# Design review: a minibinder for a Marinobacterium esterase

The target was pimeloyl-[acyl-carrier protein] methyl ester esterase from Marinobacterium. Its binding site combined helices and neighboring loops, with hydrophobic side chains lying among charged and polar ones.

Target sequence: MSLYLEHHGNSGPELVLLHGWGLSSDIWAPVIDRLSPHYRLTLIDIPGLGKSAATENDSVAATAEALLEIAPQKALWIGWSLGGALALQVASVAPSRVSGLLMVAASPCFIQRDGWTSAMDSEVFEAFADGVALNPAKTLSRFAMLQTQGSQSARDELKQLKRVIAGAEPAALGSTLDLLREDLRPQLRALSVPTTLLLGLHDQLVPAALADAIAELNQAIEVQLFEHSAHLPFLAEPERFDAALNALAERSAEAVL

Starting binder, 63 residues: GRVRIRVRFEEILPDGSRKLLYESEVVAADEAAILAIMNKVLLLVIQGNAPEVDMEVTYESVN

Structure prediction before any mutation:
């Protein structure tokens, strides 16, 4: 199995950056020049997405294991959406390898369940899954549009998403979408590494109401609501995104001491 | 606080003109109401058959 990754920067703490479903590490291009003077970046295409080969095991656990095999020995992990769930799994099973976790527009449980309502309705998720099976190009186009609605920079974000989607031919759109069906609330409840969750106030896919539900699962997790963002806070509010990352890195260094 | 949600969803026709598929304006009092409204909008967007579409959603606090 061949996984694609890129390295940027030559000093400072290690960062691992994981993108969301249907995208690739190219989504991070706008953050590289701002972060690489201060961090050593490892951008990974999730197995089955971007330029990475698919794994034969279609579980969050197996995917996280594959990521750990190629990741730096110790790093801050940044995960956007699906990448946030994968980074959560990594931090849960290998906490000594994760100095801090930044979850961006992500959730431990993306789909509504009994007593878990600040998530996507299961009928909506099944419509996505059906669409991926029947017409993946249309479904990715609709998904890109939905990610940006409500953002202060929606049109520019949509152009960026379309460019990244067009630049890749992912090996496993369907099976990687199925990763979002897994319930990682036990992992989040037990999580011990310094963790910050960034949510877009206008996110159509991961509701801002999740903030209260996260506090009930684990009070140690810092949650920040990005007032002008939808699903892509790192594009809509880049200065605030950088500040949240830098604050987490500082907390993570103090925790080691 | 209460939130005014405006949704406009259009088909973009081959000649570049636009055809309205869905439009609503709703004042929602709580998070559950907001989620229910947006669930309906998400289904319309995902399940629609129009080959090319555009969407605009805006939120405004209401005193």
């Amino acid at each position: 199995m061949s996984l694609y990754l890129e390295h940027h920067g030559n000093s400072g703490p290690e960062l691992v950056l994981l993108h969301g479903w249907g995208l690739s590490s190219d989504i991070w291009a706008p953050v590289i020049d701002r972060l690489s003077p201060h961090y050593r970046l490892t951008l990974i295409d999730i197995p089955g997405l971007g330029k990475s080969a698919a794994t034969e095991n279609d579980s969050v656990a197996a995917t996280a294991e594959a990521l750990l095999e190629i990741a730096p020995q110790k790093a801050l992990w940044i995960g956007w959406s699906l990448g946030g769930a994968l980074a959560l799994q990594v931090a849960s099973v290998a906490p000594s390898r994760v100095s801090g976790l930044l979850m961006v527009a992500a959730s431990p449980c993306f789909i509504q369940r009994d007593g878990w309502t600040s998530a996507m309705d299961s009928e909506v998720f099944e419509a996505f899954a059906d669409g991926v099976a029947l017409n993946p190009a249309k479904t990715l186009s609709r998904f890109a549009m939905l990610q940006t609605q409500g953002s202060q920079s929606a049109r520019d974000e949509l152009k960026q998403l379309k460019r990244v989607i067009a630049g890749a031919e992912p090996a496993a759109l369907g099976s990687t979408l199925d990763l979002l069906r897994e319930d990682l609330r036990p992992q989040l409840r037990a999580l011990s590494v310094p963790t910050t969750l960034l949510l877009g106030l206008h996110d159509q896919l991961v509701p801002a109401a999740l903030a209260d539900a996260i506090a009930e699962l684990n009070q140690a997790i810092e949650v920040q609501l990005f007032e002008h963002s939808a699903h892509l806070p790192f594009l809509a509010e880049p200065e605030r995104f950088d500040a949240a990352l830098n604050a987490l890195a500082e907390r993570s260094a103090e925790a080691v001491l | 606080g209460r939130v005014r949600i405006r949704v406009r969803f259009e088909e973009i026709l081959p000649d570049g003109s636009r055809k309205l598929l869905y439009e609503s304006e709703v004042v929602a009092a709580d998070e559950a109401a907001i989620l229910a409204i947006m669930n309906k909008v998400l289904l319309l967007v995902i399940q629609g058959n129009a080959p090319e579409v555009d969407m605009e959603v805006t939120y405004e606090s209401v005193n």

All structures and binding effects were predicted from modelled interfaces, and none was measured.

At the start, the binder's first helix lay against target V124, F128 and L146 and reached P207 and A209. The following loop hydrogen-bonded to target K138 and R142, and the third strand ran past target M145 and Q149.

## Step 1: V45→D

The V45→D variant was predicted to reduce affinity sharply. In the binder's helix, valine had packed against target R142 and L146 while its backbone hydrogen-bonded to R142. With aspartate, no reliable binding pose emerged. Burying a charge beside L146 probably cost more than the nearby arginine could repay, and V45 stayed.

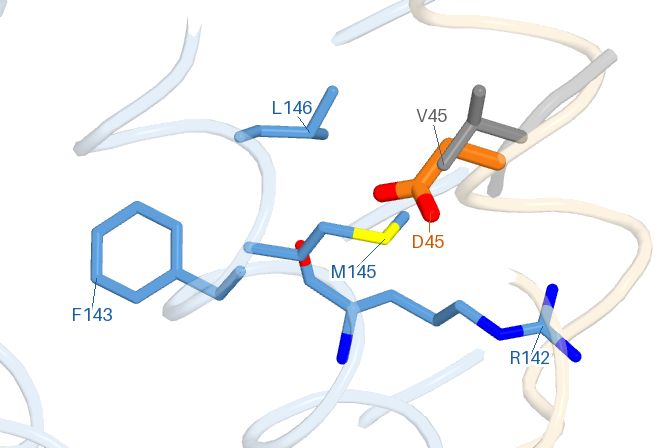
V45→D laid onto the earlier pose, with the old side chain in gray, the new in orange, and target R142, F143, M145 and L146 in blue. Here and below, any dashes link polar atoms that lie close in one sampled model; the text counts only contacts that most of the models share.

## Step 2: G48→H

G48→H was evaluated next, and the predicted effect on binding was favorable. Histidine kept the backbone hydrogen bonds that this loop glycine had made to target K138 and R142. Elsewhere, binder V45 stopped packing against target R142, as did binder V57 against target Q149. The contacts did not explain the gain, but H48 was carried forward.

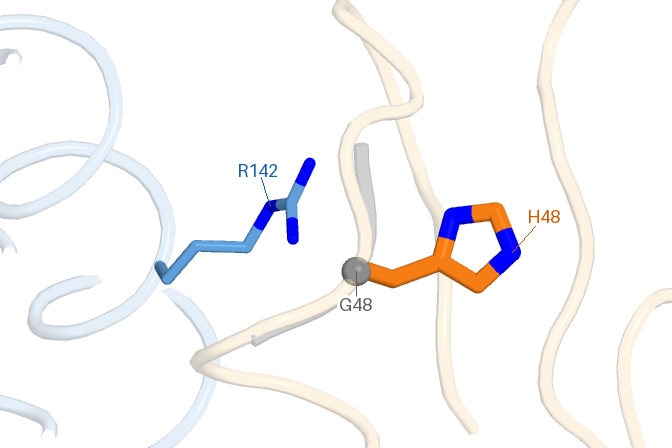
G48→H beside target R142.

## Step 3: M55→Y

The sequence containing M55→Y was predicted to bind far more loosely than the best design so far. Methionine, on the third strand, had nestled against target M145, L146 and Q149, with a backbone hydrogen bond to Q149. The tyrosine variant could not be placed with confidence and was dropped. A rigid ring may not have fitted where a flexible chain did.

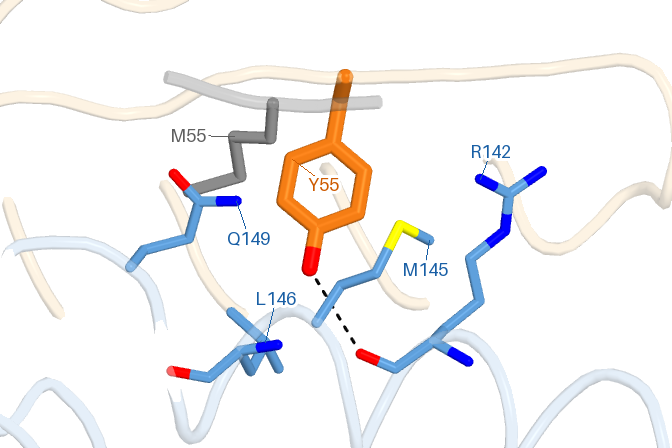
M55→Y with target R142, M145, L146 and Q149.

## Step 4: M55→W

In the modelled complex, M55→W was a strongly affinity-reducing mutation. Methionine's contacts with target M145, L146 and Q149 again gave way to an uncertain pose. Tryptophan is hydrophobic but bulkier still, which suggested that shape mattered here. M55 remained.

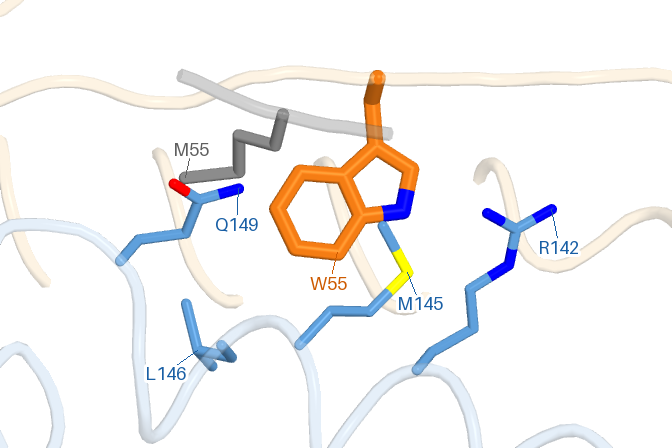
M55→W with target R142, M145, L146 and Q149.

## Step 5: L42→E/E56→A

The computed verdict on L42→E/E56→A was strongly unfavorable. Helix residue L42 had rested on target V124 and L146, whereas strand residue E56 had only grazed target Q149. The variant had no dependable pose, and neither mutation was kept. A charge in the hydrophobic patch was the likelier cause, though the mutations were not tested separately.

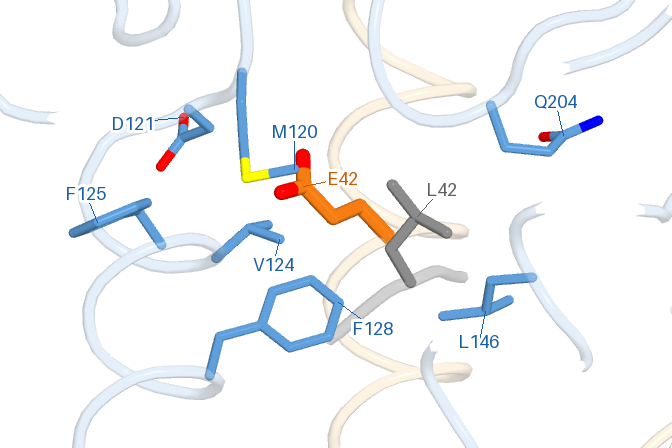
L42→E laid onto the earlier pose, near target M120, V124, F128 and L146.

## Step 6: V45→Y

With V45→Y, the binder was expected to hold the target far more loosely. Valine had supplied packing against target L146 and a backbone hydrogen bond to target R142; tyrosine left the pose unresolved. Together with the aspartate result, this suggested a need for a compact, nonpolar side chain, and valine was retained.

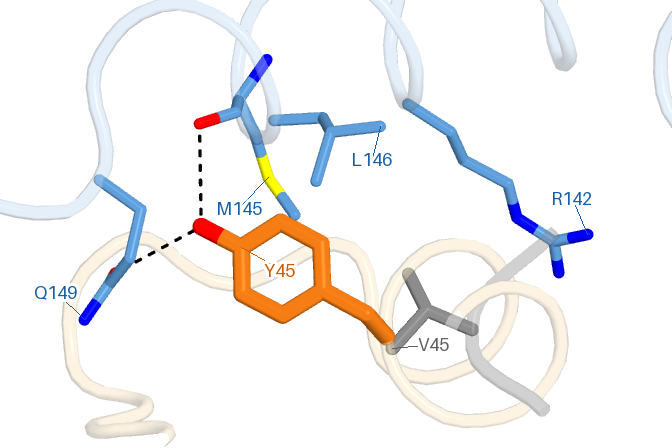
V45→Y with target R142, M145, L146 and Q149.

## Step 7: E31→D

The E31→D variant was predicted to enhance affinity. Both side chains, early in the binder's helix, packed against target A209. Farther away, binder I46 gained contact with target L146, and binder V57 regained its packing and backbone hydrogen bond with target Q149. Shortening the side chain while keeping its charge may have let the binder settle better. D31 joined H48 in the best design so far.

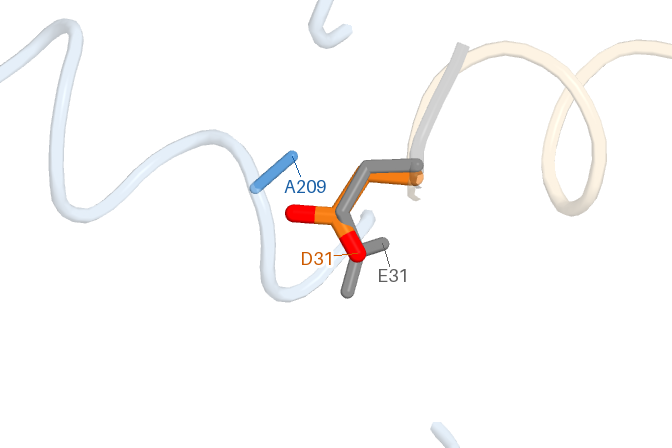
E31→D beside target A209.

## Step 8: L43→Q

For L43→Q, the predicted effect on binding was highly unfavorable. The helix leucine had leaned on target E123 and V124, and glutamine yielded no trustworthy placement. A polar amide was presumably a poor substitute for leucine's nonpolar surface, so L43 stayed.

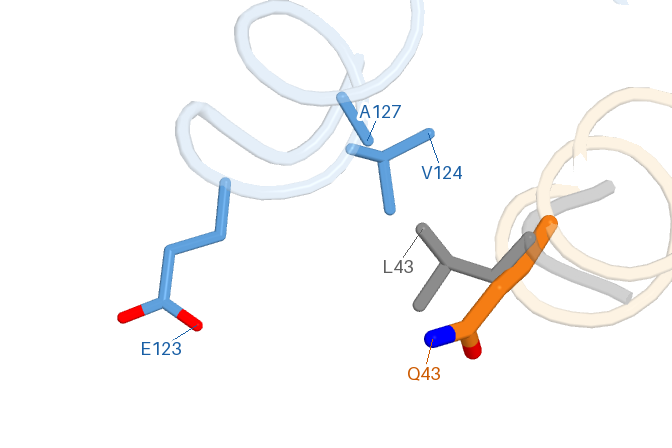
L43→Q with target E123, V124 and A127.

## Step 9: M55→F/V57→N

The sequence containing M55→F/V57→N was computed to bind much more loosely. F55 still packed against target M145, L146 and Q149, but both strand positions lost their backbone hydrogen bonds to Q149, and N57 merely brushed target Q149 and Q204. Binder D31, L35 and Y59 also lost their packing against target A209, P207 and H202, respectively. The strand may have been pushed out of position, although neither mutation could be blamed alone. Both were discarded.

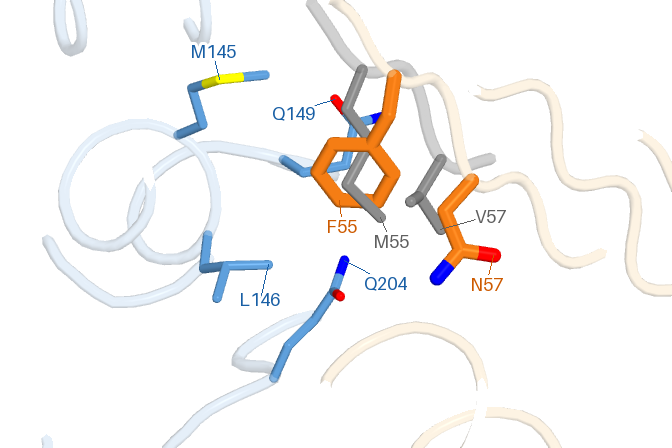
M55→F/V57→N with target M145, L146, Q149 and Q204.

## Step 10: N39→S/Q47→F

The N39→S/Q47→F variant greatly reduced predicted affinity. In the helix, N39 had touched target D121 and V124, while serine made no lasting contact. Q47 had packed against target A127, and phenylalanine also reached V124, F128 and L146, but with the binder in a different pose. Broader hydrophobic contact at one position thus did not ensure a better interface. The two effects could not be separated, and the pair was dropped.

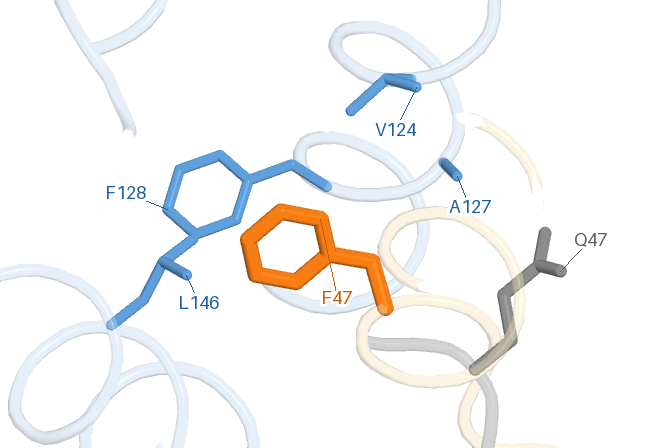
Q47→F with target V124, A127, F128 and L146.

## Step 11: D54→R

The prediction for D54→R was unfavorable. The strand aspartate had formed a salt bridge with target R155, whereas arginine only skimmed target M145. Binder V57 also lost its backbone hydrogen bond to target Q149. Replacing an attractive charge pair with like charges plausibly explained the decline, and D54 was kept.

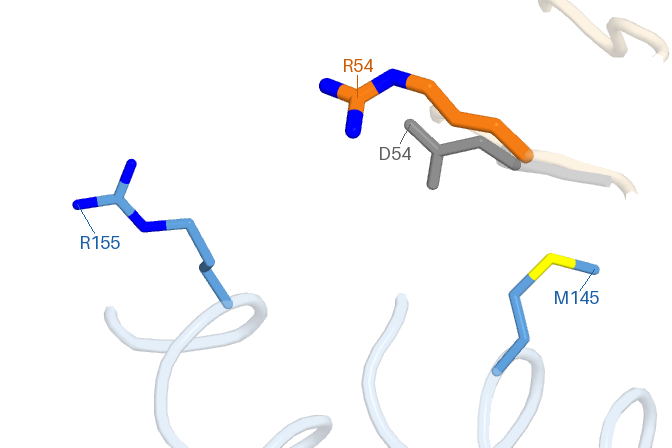
D54→R with target M145 and R155.

## Step 12: A50→W/P51→D

The binder carrying A50→W/P51→D was predicted to bind far more weakly. In the loop, A50 had made a backbone hydrogen bond to target R142, which P51 touched only lightly. The variant found no convincing pose and was set aside. Added bulk, the loss of proline's rigidity, or both may have distorted the loop.

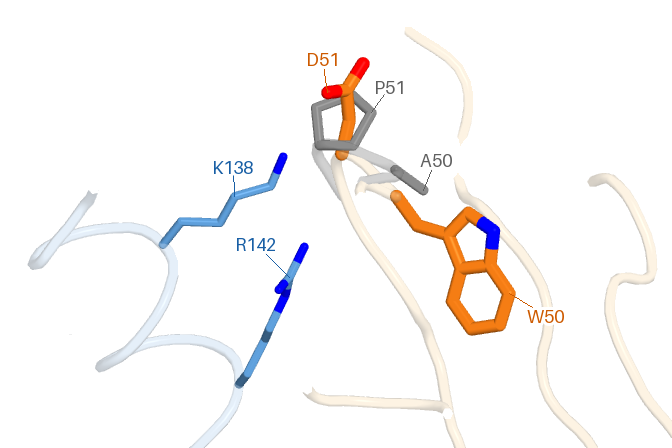
A50→W/P51→D with target K138 and R142.

## Step 13: M38→Q

In the modelled complex, M38→Q was an affinity-enhancing mutation. The helix methionine had scarcely reached target Q204; glutamine packed against it and hydrogen-bonded to the backbone of target D203. Binder N39 gained a hydrogen bond to the target D121 backbone, and binder L42 met target L205. The amide apparently suited this polar loop well enough to offset two costs: binder Y59 lost its hydrogen bond to target Q204, and binder D31 came near the like-charged target D212. Q38 was carried forward.

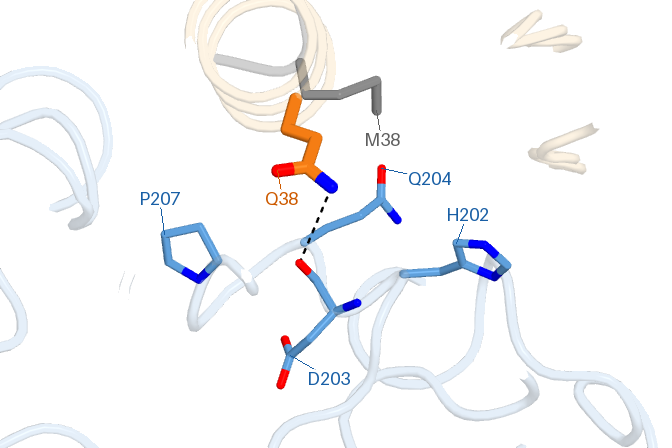
M38→Q with target H202, D203, Q204 and P207.

## Step 14: E25→D/L42→F

E25→D/L42→F received a favorable binding prediction. Position 25, on the second strand, had no persistent target contact before or after. F42 kept leucine's contacts with target V124, L146 and L205, gave up Q204, and added M120, F128 and F143. Binder I46 gained target R142, while binder I46 and Q47 left target A127 and binder L43 left target V124. Fuller occupation of the hydrophobic pocket was the likely benefit, although F42 was never tested alone. Both mutations entered the best design so far.

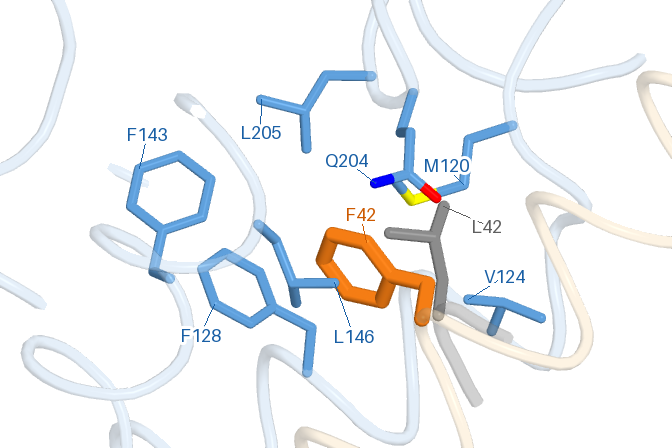
L42→F among target M120, V124, F128, F143, L146 and L205.

## Step 15: E56→D

The sequence containing E56→D was predicted to bind about as tightly as the best design so far. Either acidic side chain made only glancing contact with target Q149, consistent with a minor role for this strand position. Binder L43 and Q47 regained contact with target V124 and A127, respectively, without clear benefit, and E56 stayed.

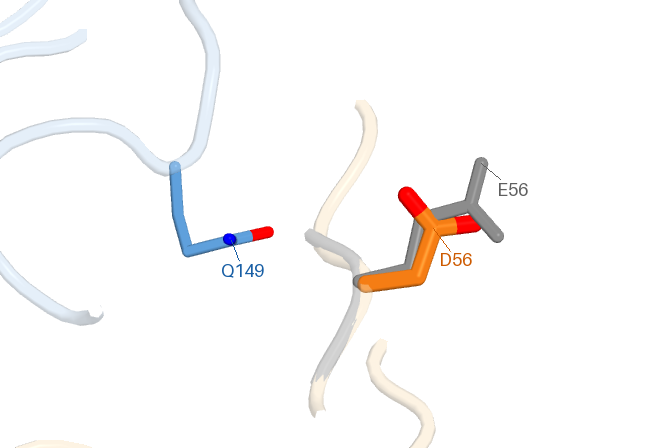
E56→D beside target Q149.

## The final design: E25→D/E31→D/M38→Q/L42→F/G48→H

The best design overall came from step 14. It ranked far above the start in predicted binding, and its interface was modelled with confidence.

Final sequence: GRVRIRVRFEEILPDGSRKLLYESDVVAADDAAILAIQNKVFLLVIQHNAPEVDMEVTYESVN

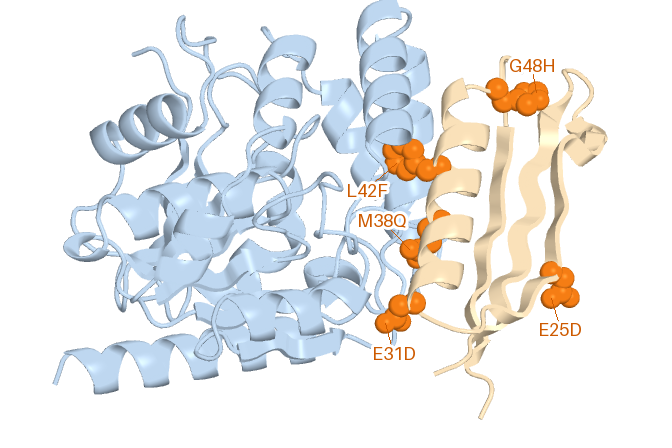
The final complex, with the target in pale blue, the binder in pale orange, and side chains that differ from the start as orange spheres.

## What the target wanted from a binder

The predictions favored a hydrophobic helix face over target F128 and L146, with phenylalanine at binder position 42, compact valine at 45 and isoleucine at 46. Beside it, the amides of binder Q38 and N39 hydrogen-bonded to the target's backbone, while binder D31 and L35 covered target A209 and P207.

In the binder's loop, H48 and A50 held target R142 through backbone hydrogen bonds. Along the strand, the predictions favored flexible M55 and nonpolar V57 against target Q149, and an acidic residue at 54 facing target R155.

They disfavored aspartate or a large ring at binder position 45, aromatics at 55, glutamine at 43 and a positive charge at 54. L42→E, V57→N, N39→S/Q47→F and A50→W/P51→D also looked worth avoiding, though the evidence against them came only from paired mutations.